A binder for this site on dynein light chain roadblock has to reconcile two kinds of chemistry: nonpolar side chains, spread over a helix and neighbouring strands, lie among charged residues and polar backbone groups. Variants of an 86-residue minibinder were ranked against this surface, each made from the running best and compared with it. All structures and binding outcomes were computed, and none was measured.

Target sequence: MAEVEETLKRLQSQKGVQGIIVVNTEGIPIKSTMDNPTTTQYASLMHSFILKARSTVREIDPQNDLTFLRIRSKKNEIMVAPDKDYFLIVIQNPTE

Starting binder sequence: DDYDDDGYLVIGAEVLKEKDADGNNLTFLMLVLYNPKTDKYVADIILIAENDPDVVVDPSLTLIYDDDGNIIGYIFSVFIYYDDDQ

Predicted structure:
Amino acid sequence: MAEVEETLKRLQSQKGVQGIIVVNTEGIPIKSTMDNPTTTQYASLMHSFILKARSTVREIDPQNDLTFLRIRSKKNEIMVAPDKDYFLIVIQNPTE
Amino acid sequence: DDYDDDGYLVIGAEVLKEKDADGNNLTFLMLVLYNPKTDKYVADIILIAENDPDVVVDPSLTLIYDDDGNIIGYIFSVFIYYDDDQ
């Protein structure tokens, strides 16, 4: 709880952040700075990617887990940071 | 593109096919990166194509091991082409 709020405040202050979505472990949004259709689409897609990426990491090293996920496109960059109780999704301008 | 700058090794590559909310076909390349200095795993997912069902993404990954079986390097390439001709 406090760790989520501190991370959210730190990321919201960064340049180029378009939106922030917090989802629970089931992929259901619990906080969002974006409209409902956009929030639902990102949450669903990121949840699918997180499950696949974690599965792949566990096949390679069963005693470790995914630390961080990044999705890159021409329009934006999406950062996903898993935590014990939630996933933090940050949509931001591309660095390139 | 800048995976080597932070000491990350490419240790996995996988093509992901998804649909967005409008039903558009999306093709992604997922790379699994590992940093032996920090013991951290990161996934880097790159959108390759939108609404291009004929695109083929063909990654090739070879890992380099030391004598103890630890991964110390990699050779990675990807070919992107259209299936109508191949």

## Variant 1: p.Met30Tyr

Adding p.Met30Tyr to the binder was predicted to weaken binding. In the binder's second strand, Met30 had rested against Ala53 and Thr56 of the target helix. The variant could not be placed reliably, possibly because a rigid ring fitted poorly where a flexible chain had lain.

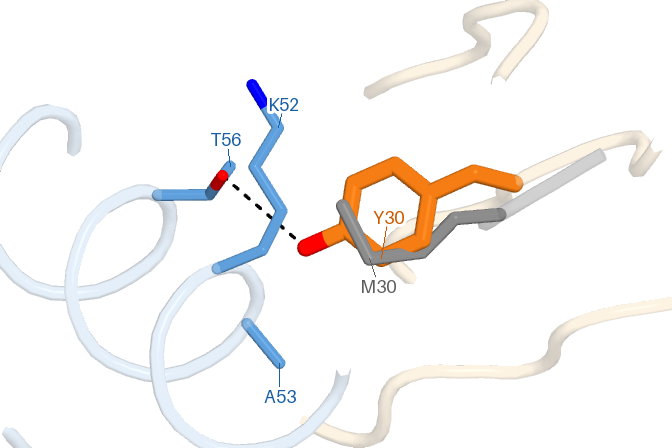
Substitution p.Met30Tyr beside target Lys52, Ala53 and Thr56, with the old side chain gray, the new one orange and target residues blue. Here and below, any dashes link polar atoms that lie close in one sampled model; the text goes by what most predictions agree on, which may be fewer bonds.

## Variant 2: p.Val32Asn

The p.Val32Asn form gripped the target less tightly in the prediction. Binder Val32, also in the second strand, had touched target Thr56 and Ile60. No dependable arrangement emerged with asparagine, whose amide was probably ill suited to these methyl-bearing neighbours.

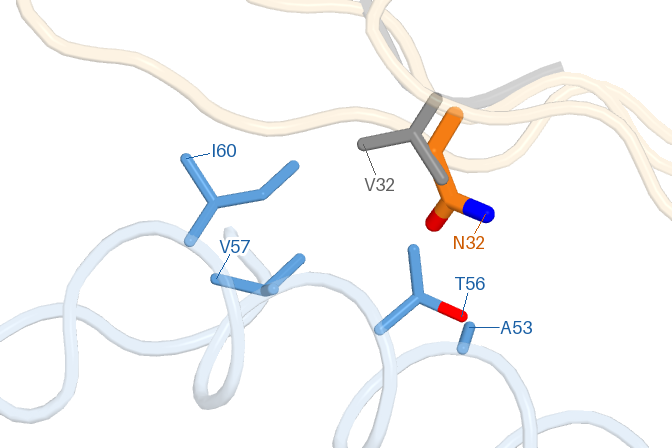
Substitution p.Val32Asn with target Ala53, Thr56, Val57 and Ile60.

## Variant 3: p.Ile45Glu

It seemed from the modelling that the p.Ile45Glu variant bound far less strongly than the running best. In the binder's third strand, Ile45 had contacted target Phe49, Leu69 and Ile71, while its backbone paired with target Arg70 and Arg72. The variant's position was uncertain, but burying a charge in this hydrophobic cluster was a likely cost.

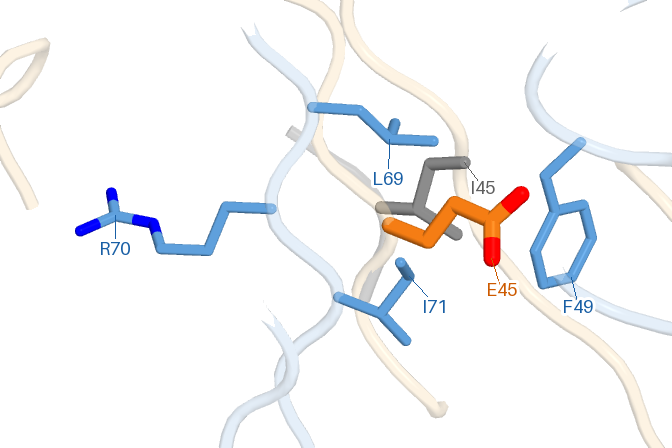
Substitution p.Ile45Glu, laid onto the earlier design's pose, with target Phe49, Leu69, Arg70 and Ile71.

## Variant 4: p.Gly12Phe

With p.Gly12Phe, the binder was predicted to bind more tightly. Gly12, in its first strand, had made no lasting contact, whereas phenylalanine reached target Thr56 and Ile60. Binder Met30 also gained contact with target Lys52, and binder Tyr41 with target Ile60. The added nonpolar coverage apparently outweighed a lost hydrogen bond from binder Glu14 to target Thr56. This variant replaced the starting design as the running best.

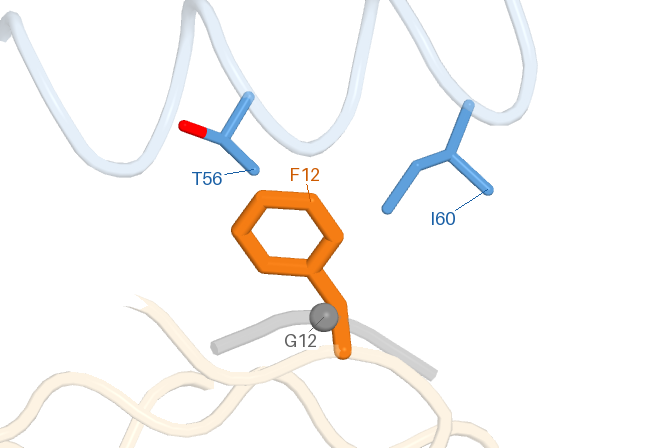
Substitution p.Gly12Phe with target Thr56 and Ile60.

## Variant 5: p.Tyr41Asn

The modelled grip of the p.Tyr41Asn variant loosened greatly. Tyr41, in the binder's third strand, had lain against target Val57, Ile60, Asp61 and Asn64 and hydrogen-bonded to Asp61. Asparagine kept the Val57 contact and the backbone bonds to target Thr67 but lost the rest. It formed a hydrogen bond to Asn64, while binder Asp39 lost one there. The small amide probably could not replace the ring's breadth and reach.

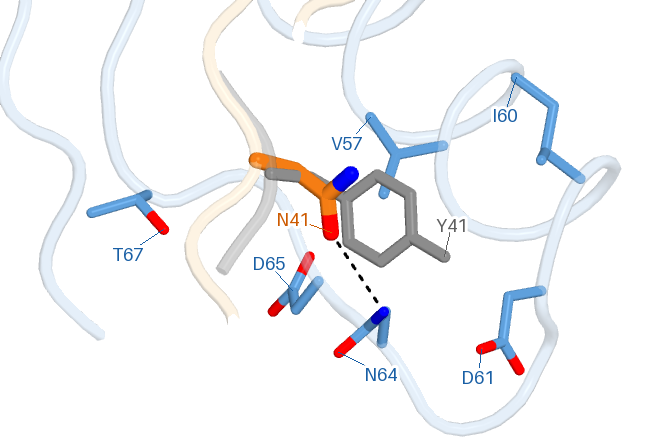
Substitution p.Tyr41Asn with target Val57, Ile60, Asp61, Asn64 and Thr67.

## Variant 6: p.Met30Gln

Introducing p.Met30Gln was expected to make binding much weaker. Binder Met30 had fitted against target Lys52, Ala53 and Thr56, which glutamine only grazed. Since both a similarly sized polar residue and the bulkier tyrosine fared poorly, the position seemed to need a slim, nonpolar chain.

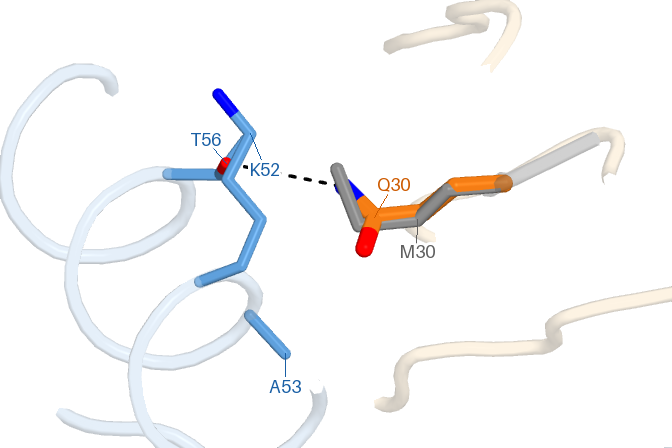
Substitution p.Met30Gln with target Lys52, Ala53 and Thr56.

## Variant 7: p.Lys40Thr

The p.Lys40Thr form was predicted to grip about as tightly as the running best, and was not retained. Both residues at this third-strand position merely brushed target Thr67, suggesting that the side chain contributed little. A new contact between binder Phe28 and target Ile71 brought no evident benefit.

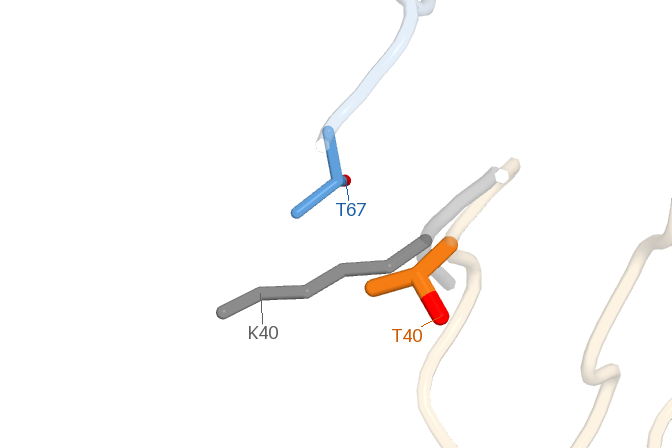
Substitution p.Lys40Thr with target Thr67.

## Variant 8: p.Val32Ser and p.Leu47Met

The variant combining p.Val32Ser and p.Leu47Met seemed, by computation, to bind far less strongly. Binder Val32 had touched target Thr56, and binder Leu47 had met target Ser73 and paired with the backbone of target Arg72. No trustworthy complex was obtained. A polar residue at binder position 32 was a plausible cause, given variant 2, but neither substitution was tested alone.

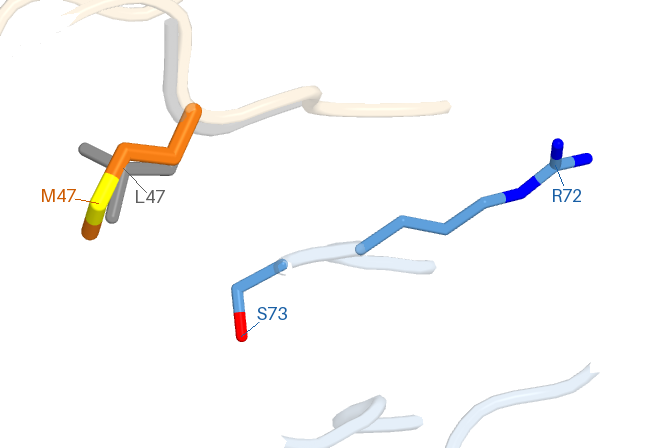
Substitution p.Leu47Met with target Arg72 and Ser73.

## Variant 9: p.Asp1Ser

With p.Asp1Ser, the binder appeared in the prediction to bind more tightly. The substitution removed a negative charge from its N-terminal loop, but neither residue touched the target consistently, so the contacts did not explain the gain. Ser1 was carried forward with Phe12.

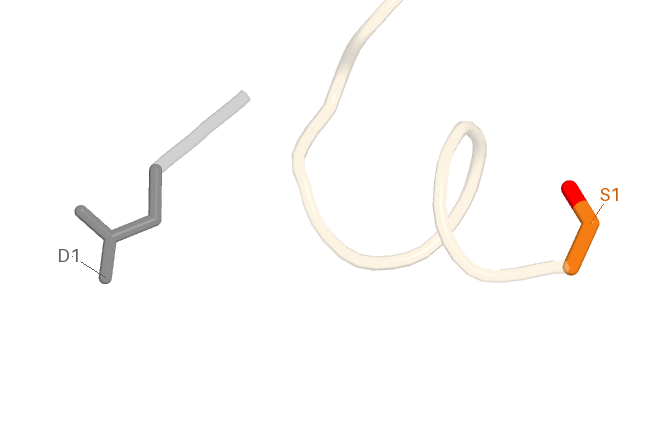
Substitution p.Asp1Ser, with the old binder laid onto the new pose and no target residue near enough to draw.

## Variant 10: p.Ala21Leu

The computed grip of the p.Ala21Leu variant was essentially unchanged. Ala21, in a binder loop, had contacted target Gln41, and leucine extended this to target Thr40. Binder Asp20 gained a hydrogen bond to Gln41, and binder Phe28 met target Ile71. Extra nonpolar bulk perhaps offered little at this polar edge, and the substitution was dropped.

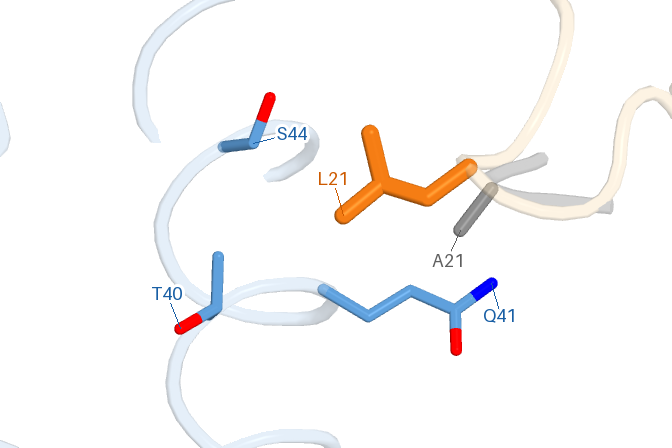
Substitution p.Ala21Leu with target Thr40, Gln41 and Ser44.

## Variant 11: p.Glu18Asp and p.Leu47Phe

Adding p.Glu18Asp and p.Leu47Phe was predicted to weaken binding. Glu18, in the binder's first strand, had leaned on target Leu45 and Phe49, which the shorter aspartate scarcely reached. Binder Phe47 preserved leucine's contacts, while binder Ala21 and Val32 parted from target Gln41 and Thr56, respectively. This pointed to lost reach at position 18, although the two effects were not separated.

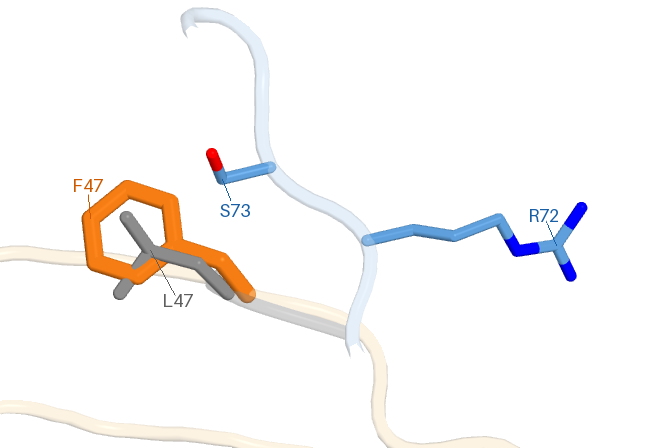
Substitution p.Leu47Phe with target Arg72 and Ser73.

## Variant 12: p.Tyr3Asp and p.Phe12Gly

The form carrying p.Tyr3Asp and p.Phe12Gly gripped far less tightly in the model. Binder loop position 3 lost a glancing contact with target Arg72. Glycine gave up the packing against target Thr56 and Ile60, and the contacts that binder Met30 and Tyr41 had gained in variant 4 disappeared. Hydrogen bonds from binder Glu14 and Glu18 to target Thr56 and Ser48 returned but apparently did not compensate. The result agreed with variant 4, though p.Tyr3Asp may have contributed.

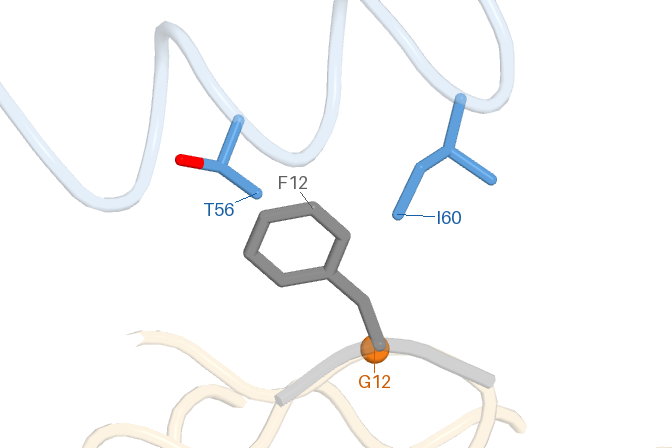
Substitution p.Phe12Gly with target Thr56 and Ile60.

## Variant 13: p.Asp5Leu and p.Phe76Leu

It seemed from the prediction that the variant with p.Asp5Leu and p.Phe76Leu bound more strongly. Binder loop residue Asp5 had lacked a stable contact, whereas leucine settled against target Phe68. Binder Tyr3 now engaged target Phe68 and Met79, and target Leu69 met binder Ala43 instead of Ile45. Position 76, in the binder's fifth strand, had no steady contact in either form. Wider hydrophobic coverage plausibly helped, but an indirect effect of p.Phe76Leu could not be excluded. Both substitutions entered the running best.

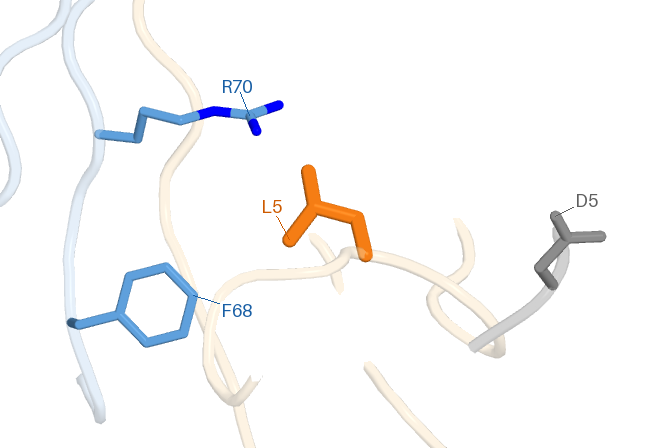
Substitution p.Asp5Leu with target Phe68 and Arg70, the old binder laid onto the new pose.

## Variant 14: p.Phe28Leu

With p.Phe28Leu, the binder was expected to bind about as tightly. Its second-strand Phe28 had touched target Phe49 and Ile71, and leucine kept only Phe49. Packing elsewhere shifted both ways, with target Ile60, for example, meeting binder Val32 instead of Tyr41. A smaller hydrophobic residue seemed adequate but was not adopted.

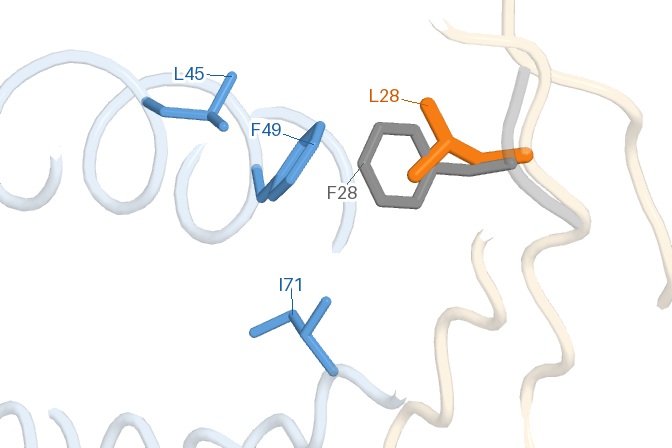
Substitution p.Phe28Leu with target Leu45, Phe49 and Ile71.

## Variant 15: p.Phe28Trp and p.Ala43Met

With p.Phe28Trp and p.Ala43Met together, the predicted grip loosened sharply. Binder Phe28 had adjoined target Phe49 and Ile71, while binder Ala43 had touched target Leu69 and made backbone hydrogen bonds to target Phe68 and Arg70. The variant could not be positioned with confidence. Both side chains grew, making crowding plausible, but neither could be singled out.

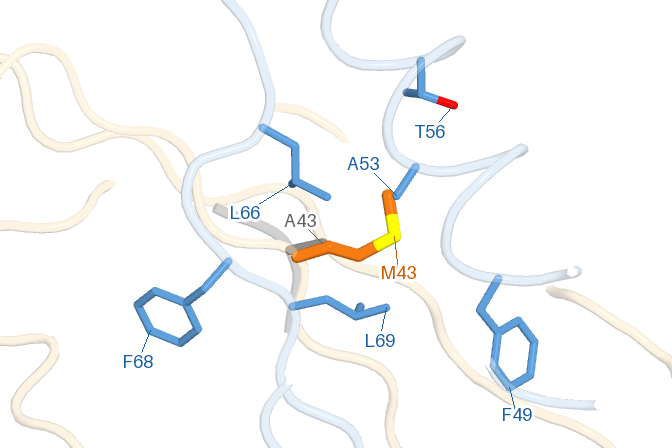
Substitution p.Ala43Met with target Phe49, Ala53, Thr56, Leu66, Phe68 and Leu69.

## Variant 16: p.Val42Met

Adding p.Val42Met made no appreciable difference to predicted binding. Either side chain at this third-strand position lay against target Phe68, so extra length seemed to offer little. Binder Tyr41 and Ala43 lost contact with target Ile60 and Leu69, respectively, at no clear cost. Valine was retained.

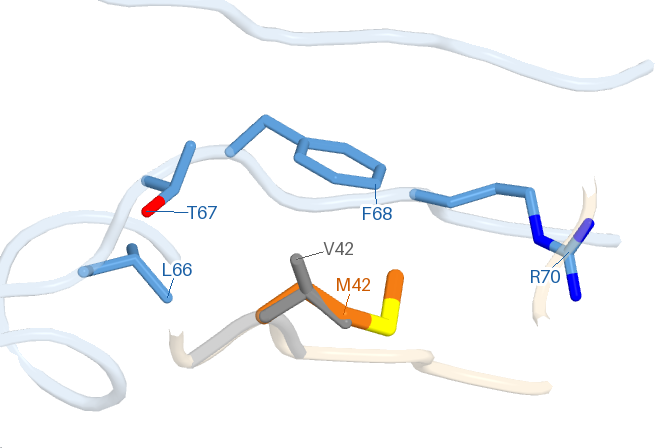
Substitution p.Val42Met with target Leu66, Thr67, Phe68 and Arg70.

## Variant 17: p.Tyr41Ser

The p.Tyr41Ser form was computed to grip far less tightly. Like asparagine, serine kept the contact with target Val57 and the backbone bonds to target Thr67, and hydrogen-bonded to target Asn64. It likewise lost the ring's wider packing and the bond to target Asp61, suggesting that backbone pairing was insufficient here.

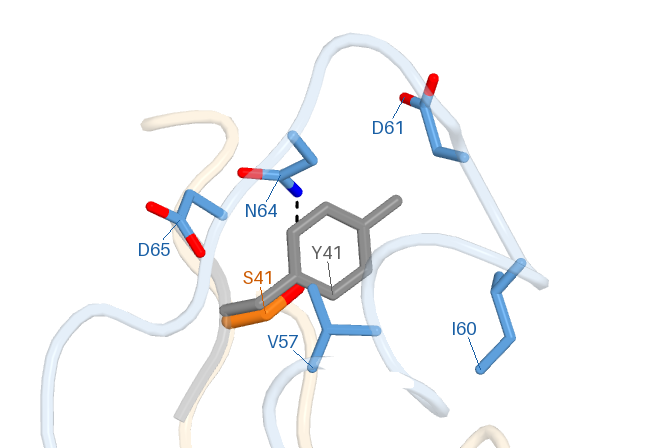
Substitution p.Tyr41Ser with target Val57, Ile60, Asp61, Asn64 and Asp65.

## The final design

The overall best was variant 13, carrying p.Asp1Ser, p.Asp5Leu, p.Gly12Phe and p.Phe76Leu. Its interface was confidently modelled, and it was predicted to bind far more strongly than the starting design.

Final binder sequence: SDYDLDGYLVIFAEVLKEKDADGNNLTFLMLVLYNPKTDKYVADIILIAENDPDVVVDPSLTLIYDDDGNIIGYILSVFIYYDDDQ

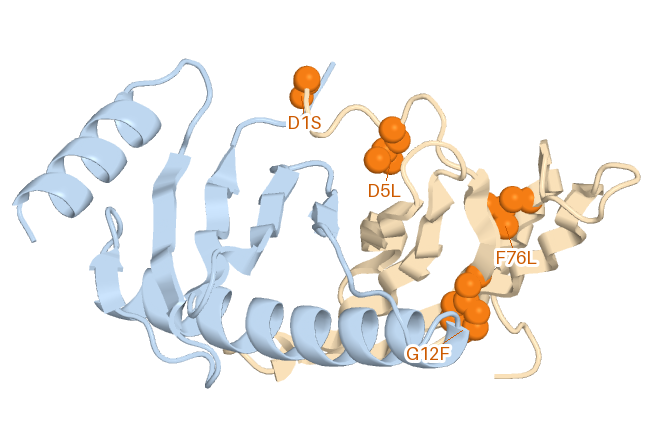
The whole final complex, with the target pale blue, the binder pale orange and side chains that differ from the start as orange spheres.

## What the target wanted

The predictions favored a binder whose third strand paired with the target backbone through positions 41, 43, 45 and 47, supported by hydrophobic packing. Along that strand, they preferred tyrosine at 41, offering a broad ring and a hydrogen bond to target Asp61, and nonpolar isoleucine at 45, against target Phe49 and Ile71. Binder Asp44 formed salt bridges with target Arg70 and Arg72 but was never varied.

Against the target helix, they favored phenylalanine over glycine at binder position 12, flexible methionine at 30 and nonpolar valine at 32. Binder position 28 accepted phenylalanine or leucine, and 42 valine or methionine. Leucine at 5 and the longer glutamate at 18 had support only from paired substitutions, and the benefit of Ser1 remained unexplained.

The predictions argued against polar or charged replacements at binder positions 30, 32 and 45, small polar residues at 41, tyrosine at 30, and enlarging 28 and 43 together.